The target was restriction endonuclease subunit R from Flavobacteriales, or possibly one domain of it.

Target sequence: MDSPMPSLKWPAAPLQTRQPDKGKMEVLCLARKKWVVLEPEEWVRQHVIHHLNAVLGYPLGCMSVEHQLTLNGMSRRADIVAFTPDGTPRILVECKAPNVALNQDAVSQAARYNLVLQVPVLLVTNGLKHAAFGLDDQGHASPLAQLPTCPGL

The site comprised a helical face running from Q104 to V116, the loop before it, strands and turns from K129 to P143, and a patch around N72 and R76. The starting design was a 72-residue minibinder with three helices.

Starting sequence: MIKYFGYELTEEEYAYELLYKYAKAGKELRAKMSNEEANEKAFNMTDEELKKMADEVRERLAKEGKLLLEKN

Here is the predicted structure of the unmutated complex.
């Protein structure tokens, strides 16, 4: 019955939703192990989490959602960081609602995080469009056609 | 379509060019200082300062014919 969420270009994910008697629609986030309000950006985020886990093999316990960095008393938050099982950050994702263009503002949020984290793969997506970018160990940057699978599984 | 240095780009092509300029800006920043200094600067810059730093790199790349879309 919940049809307000837009169709995405990501494969459908078998998400669990609920409607509390006196509240907004919620979706179960398996990575955070809690129900969260289902808004358009969260819809995109949950599809990405599913893809990372079910398709690319990153364990749910190796994902940090709303990942926080603190430096000099300031705090910044990346949307998703997927780690390899040894604790090394592998993919950083910035999710936007489907009606948000992948523009300067959207990209700059993710780019700043990667200046600090130096995660080798960066993805920016609104669920309809996306750009994936790799940075190798020599600092060479290139677009990626696909995201890497989780190593060592 | 989005206009960018005389090219017309799809939204995805534009996002790739933006990511590329920021990646190059980050590499240049880290070449000039320690990792700790680079982290602090990147963390503390305003969005406008970050954009300006990346735009300066992009303009240099454009003058040298080294934009991402020019390497295809």
């Amino acid at each position: 019955m919940d049809s307000p969420m837009p169709s995405l270009k990501w494969p459908a994910a078998p998400l669990q939703t609920r409607q509390p008697d006196k509240g907004k629609m919620e979706v179960l986030c398996l990575a955070r192990k809690k129900w969260v309000v289902l808004e358009p950006e969260e819809w995109v985020r949950q599809h990405v989490i599913h893809h990372l886990n079910a398709v690319l093999g990153y364990p749910l316990g190796c994902m940090s959602v709303e990942h926080q960095l603190t430096l000099n008393g300031m705090s910044r938050r990346a949307d998703i960081v997927a780690f390899t099982p040894d604790g090394t950050p592998r993919i950083l994702v910035e999710c936007k609602a489907p009606n948000v263009a992948l523009n300067q503002d959207a990209v700059s949020q993710a780019a700043r995080y990667n200046l600090v984290l130096q995660v080798p793969v960066l993805l920016v997506t609104n669920g309809l469009k996306h750009a994936a970018f790799g940075l190798d160990d020599q600092g060479h940057a290139s677009p990626l056609a696909q995201l890497p699978t989780c190593p060592g599984l | 379509m989005i206009k960018y240095f005389g090219y017309e780009l799809t939204e995805e092509e534009y996002a790739y060019e933006l990511l590329y300029k920021y990646a190059k800006a980050g590499k240049e920043l880290r070449a000039k200082m320690s990792n700790e200094e680079a982290n602090e600067k990147a963390f503390n810059m305003t969005d406008e300062e970050l954009k300006k730093m990346a735009d300066e790199v992009r303009e240099r790349l454009a003058k040298e014919g080294k934009l991402l879309l020019e390497k295809n």

All structures were computed, and effects on binding were inferred from those models rather than measured. Each candidate was built on the running best and compared with it. Edited residues belong to the binder, and the partners they touch belong to the target.

Candidate 1 combined E12N, Y16H and R30Y in helix 1. E12 had hydrogen-bonded to the H130 backbone, Y16 had lain across A131, A132, F133 and P143, and R30 had hydrogen-bonded to Q118 and the L115 backbone. Predicted affinity was lower. The variant could not be placed reliably, perhaps because several hydrogen-bonding groups changed at once.

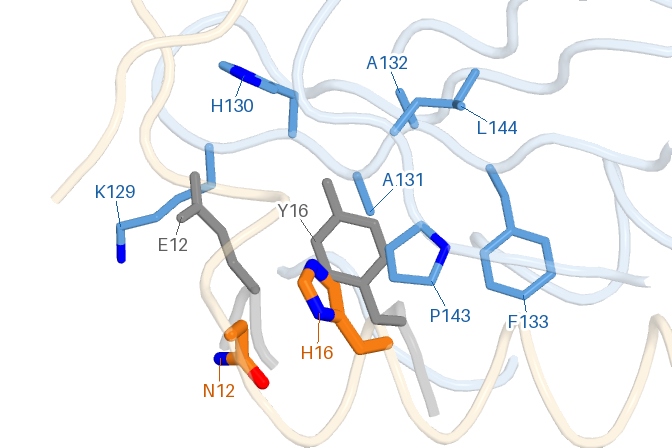
Y16H and E12N overlaid on the earlier pose near target H130, F133 and P143, with old side chains gray, new ones orange and target residues blue. Throughout, dashed lines are the polar contacts of just the one model drawn; the text goes by what most predictions agree on, which may be fewer bonds.

Candidate 2 carried E11Y and K51Y. E11 had formed a salt bridge with K129 and a hydrogen bond to the L102 backbone, while K51 in helix 3 had rested on Q104. The pair was predicted to destabilize the complex, and the binding mode became uncertain. Tyrosine lacks the charge to pair with K129, a plausible but unisolated cause.

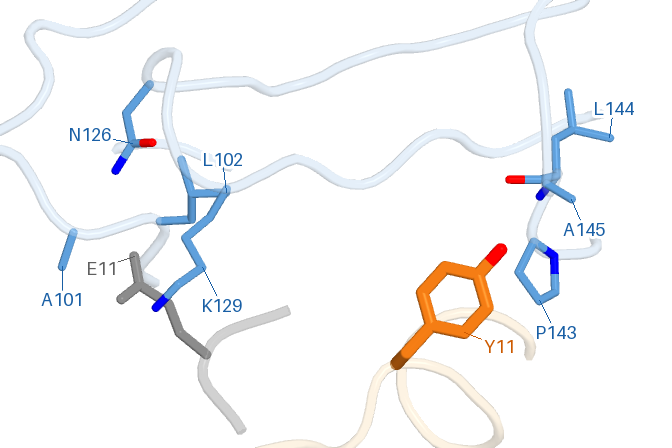
E11Y overlaid on the earlier pose near target A101, L102 and K129.

Candidate 3 joined Y16L to N35E and F43K in helix 2. Y16 had covered the strand around A132, N35 had grazed Q118, and F43 had packed against L69, T70, L71, M74 and R76. Predicted affinity fell, and no dependable pose emerged. Lysine may have suited this partly hydrophobic, arginine-bearing patch poorly.

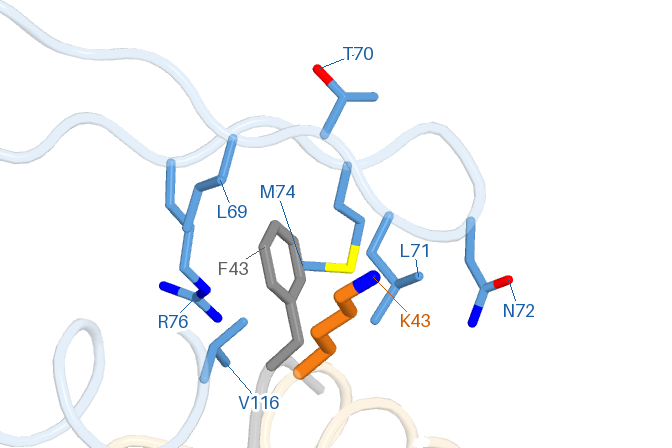
F43K overlaid on the earlier pose near target L71, M74 and R76.

Candidate 4 introduced Y16N and K27Q, replacing the tyrosine on the strand and a lysine that had touched G139. Predicted affinity was higher. N16 touched only P143 and Q27 had no consistent partner, although binder E12 gained packing on H130. The sparser contacts did not explain the gain, though a smaller residue at 16 may have let the helix settle better. Both edits were carried forward.

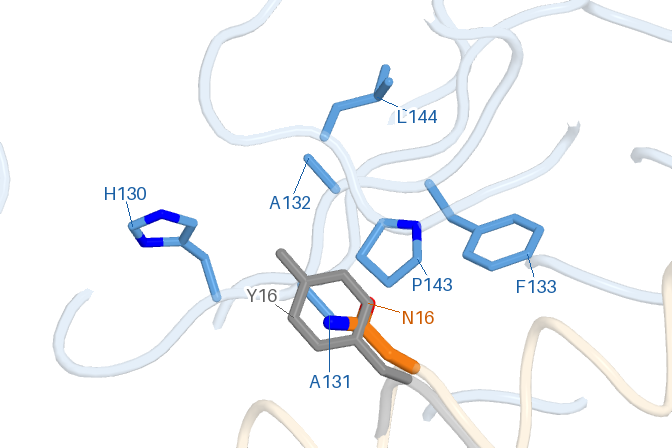
Y16N beside target A131, F133 and P143.

In candidate 5, A15V and R30Y accompanied the reversion N16Y. A15 had lightly touched L102, V107 and A131, N16 had met P143, and R30 had bonded to L115 and Q118. The set was predicted to destabilize the complex strongly. V15 packed on L102 and A131, and Y16 regained the strand, but Y30 lost Q118 and binder E11 lost its packing on A101 and L102. Added bulk may have displaced the start of helix 1.

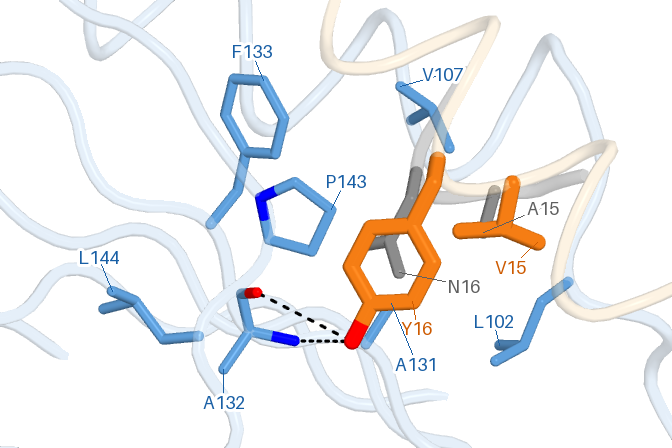
N16Y and A15V near target L102, A131 and F133.

Candidate 6 comprised E13Q, L50F and V57A. Of the original residues, only L50 in helix 3 had a steady partner, R112. These edits were predicted to stabilize the complex and were retained. F50 spread across A111, R112 and L115, while binder D47 gained a salt bridge with R76 and binder M45 reached L115. An aromatic ring can cover both aliphatic side chains and the flank of an arginine, making L50F the likeliest contributor, although it was not tested alone.

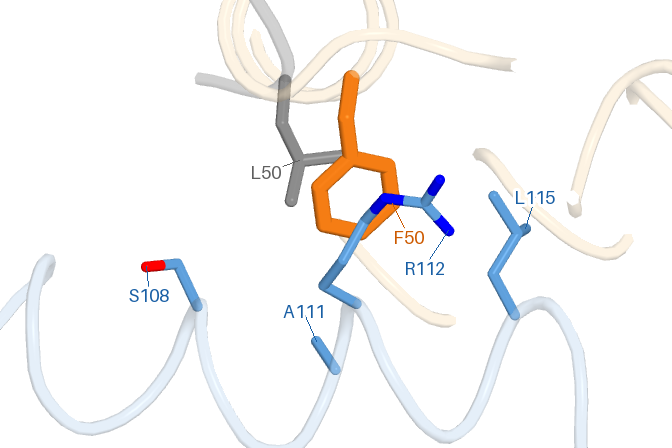
L50F beside target A111, R112 and L115.

Candidate 7 made the edits F5G, N35S and E70D, at positions without persistent target contacts. Predicted affinity dropped. The new residues also stayed clear of the target, yet binder D47 lost its salt bridge with R76, binder F43 its backbone bond with N72, and binder M45 its packing on L115. The effect was presumably indirect.

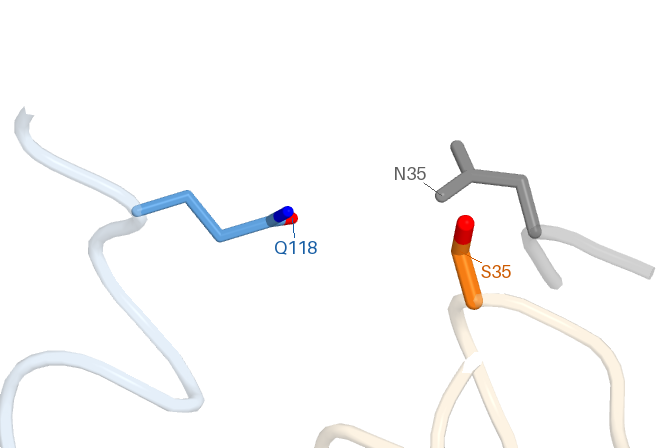
N35S near target Q118.

Candidate 8 took just N35S and E70D, again replacing residues with no regular partner. It had lower predicted affinity than the running best. Neither new side chain engaged the target, and binder M45 and M53 both left L115. F5G was therefore not required for a decline, whose cause remained unclear.

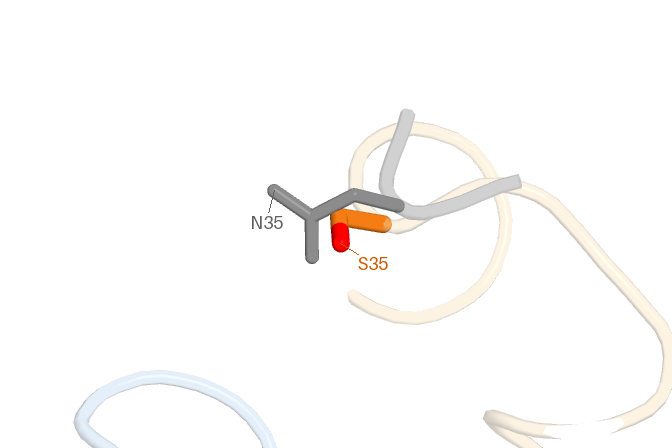
N35S with the old binder overlaid on the new pose and no target residue close enough to draw.

Candidate 9 brought together Y20F, R30I and F50H. Y20 had packed on F133, R30 had bonded to L115 and Q118, and F50 had covered A111, R112 and L115. Predicted affinity was much lower, and the model offered no trustworthy placement. Isoleucine cannot make arginine's side-chain hydrogen bonds and histidine is more polar than phenylalanine, so either could have weakened the fit around L115.

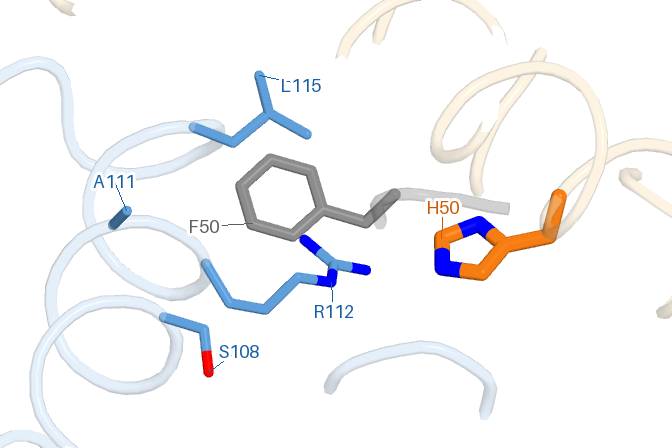
F50H overlaid on the earlier pose near target A111, R112 and L115.

Candidate 10 contained N16L, Y22K and M45K. N16 had touched P143, Y22 had lain on V107, S108 and A111, and M45, in the loop after helix 2, had contacted R112 and L115. Marked destabilization of the complex was predicted, with the pose left unresolved. The lysines may have been unwelcome on a largely nonpolar face bearing the positive R112.

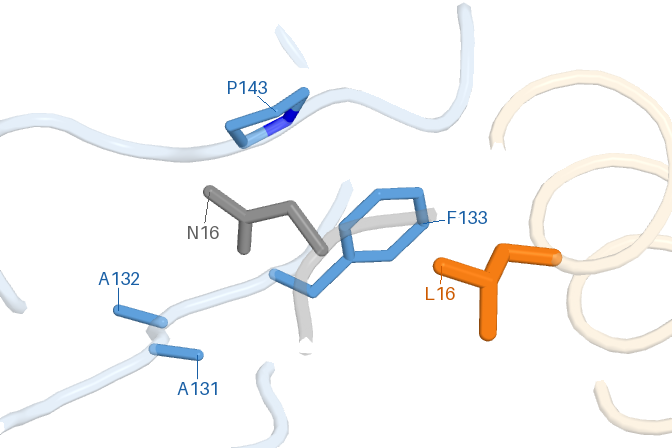
N16L overlaid on the earlier pose near target F133 and P143.

Candidate 11 applied A42V, M45G and F50Q. All three original residues had packed on L115, and A42 and M45 had also made backbone hydrogen bonds to R112. Predicted affinity fell sharply, and no reliable arrangement was found. Removing the methionine side chain and the aromatic ring probably stripped hydrophobic cover from L115.

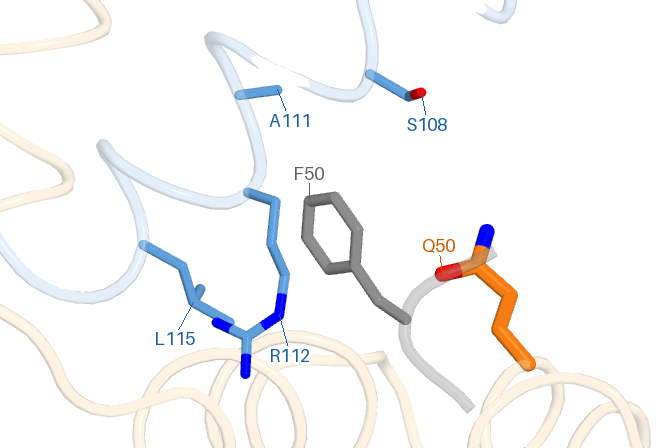
F50Q overlaid on the earlier pose near target A111, R112 and L115.

Candidate 12 paired L29M with E70D. L29 had only brushed L115, and E70 had no stable contact. The edits were predicted to destabilize the complex. M29 likewise just skimmed L115, while binder A42 and F43 lost their backbone bonds to R112 and N72, respectively. Helix 2 seemed less well seated, for no evident local reason.

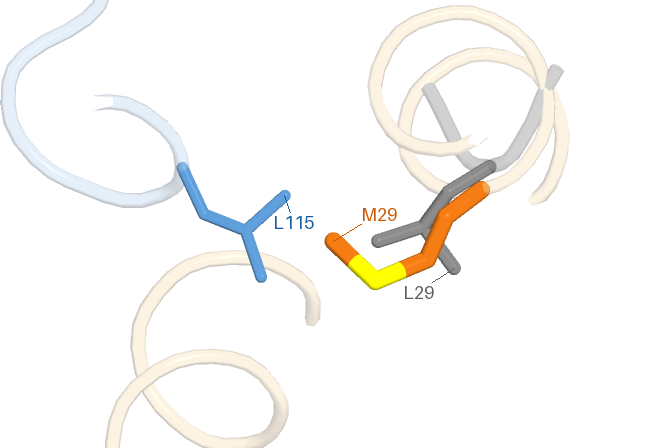
L29M beside target L115.

Candidate 13 consisted of Y22W and D55E. Y22 had packed on V107, S108 and A111, and D55 had been marginally in contact with Q104. The result was a far lower predicted affinity. W22 kept the tyrosine's partners and added Q104, and E55 had none, but binder L19 lost V107 and binder M45 lost L115. The larger ring may have disturbed neighboring packing.

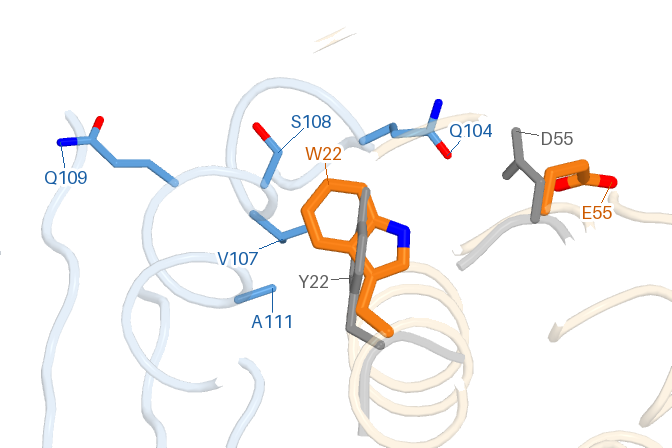
Y22W and D55E near target Q104, V107, S108 and A111.

Candidate 14 tested N16L, R30K and F50A. N16 had contacted P143, R30 had bridged L115 and Q118, and F50 had spanned A111, R112 and L115. Together they were predicted to destabilize the complex greatly. The binder shifted, with L16 packing on F133 and A141 through P143, and binder E11 leaving A101 and L102. K30 kept only Q118 and A50 only R112, suggesting that the shorter side chains had loosened the hold on L115.

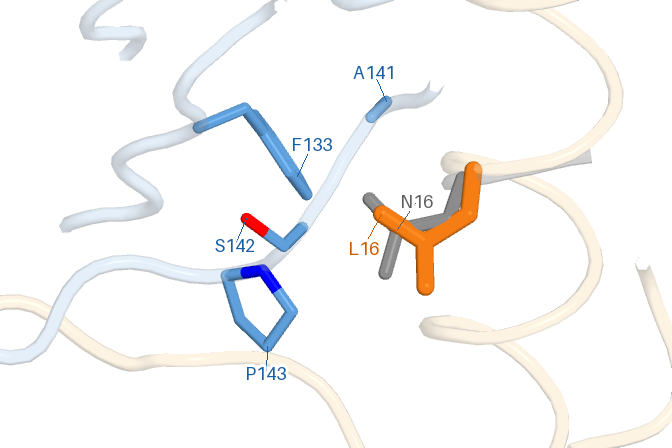
N16L near target F133, A141, S142 and P143, with the old binder overlaid on the new pose.

Candidate 15 altered helix 1 with E11A, E12D and G26P. E11 had engaged A101, L102 and K129, E12 had engaged K129 and H130, and G26 had lain at the edge of L115. Predicted affinity declined steeply. In a displaced pose, A11 only grazed H130, D12 still met K129 and the H130 backbone, and P26 packed on L115. The lost salt bridge and a helix-distorting proline were both plausible causes.

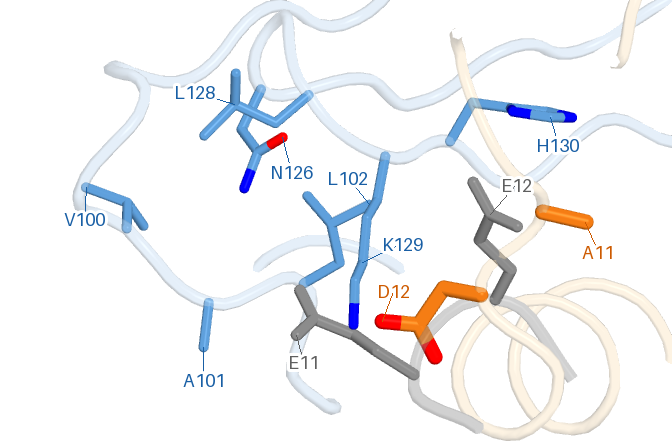
E12D and E11A near target L102, K129 and H130.

Candidate 16 changed the loop after helix 2 with M45G and T46S. M45 had packed on L115 and bonded through its backbone to R112, while T46 had scarcely reached N72. A large loss of complex stability was predicted. G45 retained the backbone bond but not the packing, S46 brushed R112, and the distant binder E11 lost its salt bridge with K129. A more flexible loop may have altered how the whole binder sat.

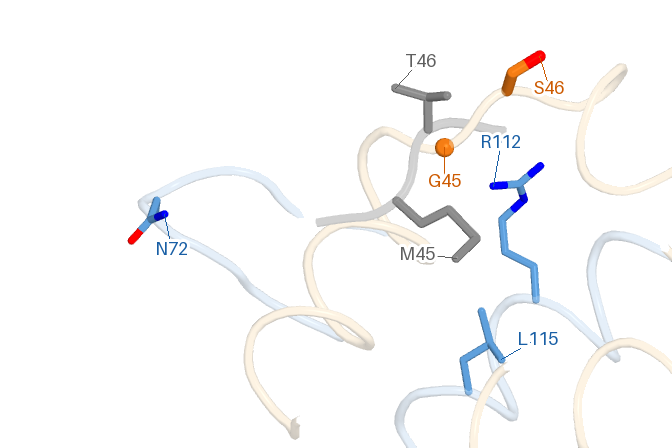
M45G and T46S near target N72, R112 and L115.

Candidate 17 combined F5G, L29M and E70D. Among the replaced residues, only L29 had made even slight contact, with L115. Predicted affinity rose, and the edits were kept. M29 now packed on L115, binder Y20 reached A141, and binder K24 and Q27 engaged G139, although binder M45 lost L115. Only F5G distinguished this variant from candidate 12, so it mattered in this background, despite not rescuing N35S and E70D in candidate 7. G5 had no steady target contact, implying an indirect effect.

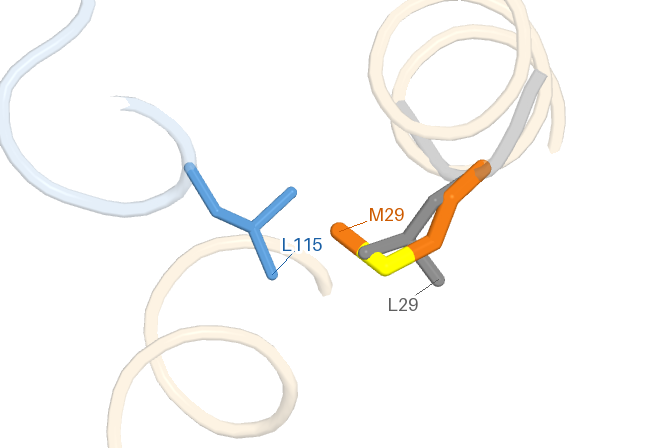
L29M beside target L115.

Candidate 17 was the best design overall, with a confidently modelled interface and much higher predicted affinity than the start. It carried F5G, E13Q, Y16N, K27Q, L29M, L50F, V57A and E70D.

Final sequence: MIKYGGYELTEEQYANELLYKYAKAGQEMRAKMSNEEANEKAFNMTDEEFKKMADEARERLAKEGKLLLDKN

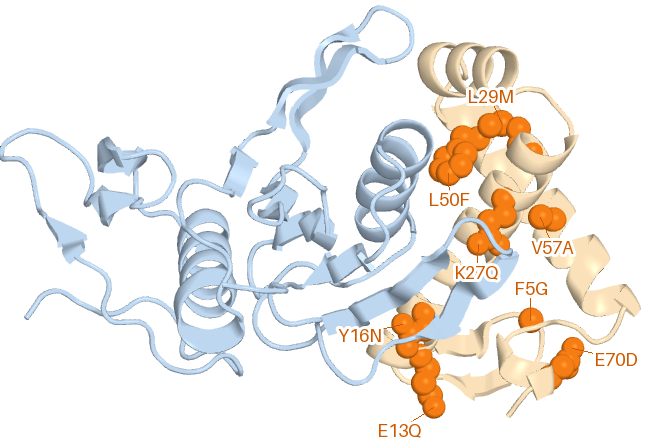
The final complex, with the target pale blue, the binder pale orange and side chains that differ from the start shown as orange spheres.

The predictions favored hydrophobic cover for the target's helical face, with binder L18, L19 and Y22 around V107, and binder M29, A42 and F50 around L115. Polar anchors flanked this core. Binder E11 paired with target K129 and the L102 backbone, binder E12 bonded to the target H130 backbone, and binder R30 reached target L115 and Q118. Binder D47 paired with target R76 and R112, and the backbones of binder A42 and M45 also held R112. Along the target strands, the preferred design placed an aromatic at binder position 20 against F133 and a small polar residue at position 16 beside P143.

The models disfavored variants that removed the acid at binder position 11 or the arginine at 30, put a small or polar residue at 50, or introduced tryptophan at 22, proline at 26, glycine at 45, or lysine at 22, 43 or 45. Because edits always came in groups, these preferences remained inferences, and additional local contacts did not by themselves raise predicted affinity.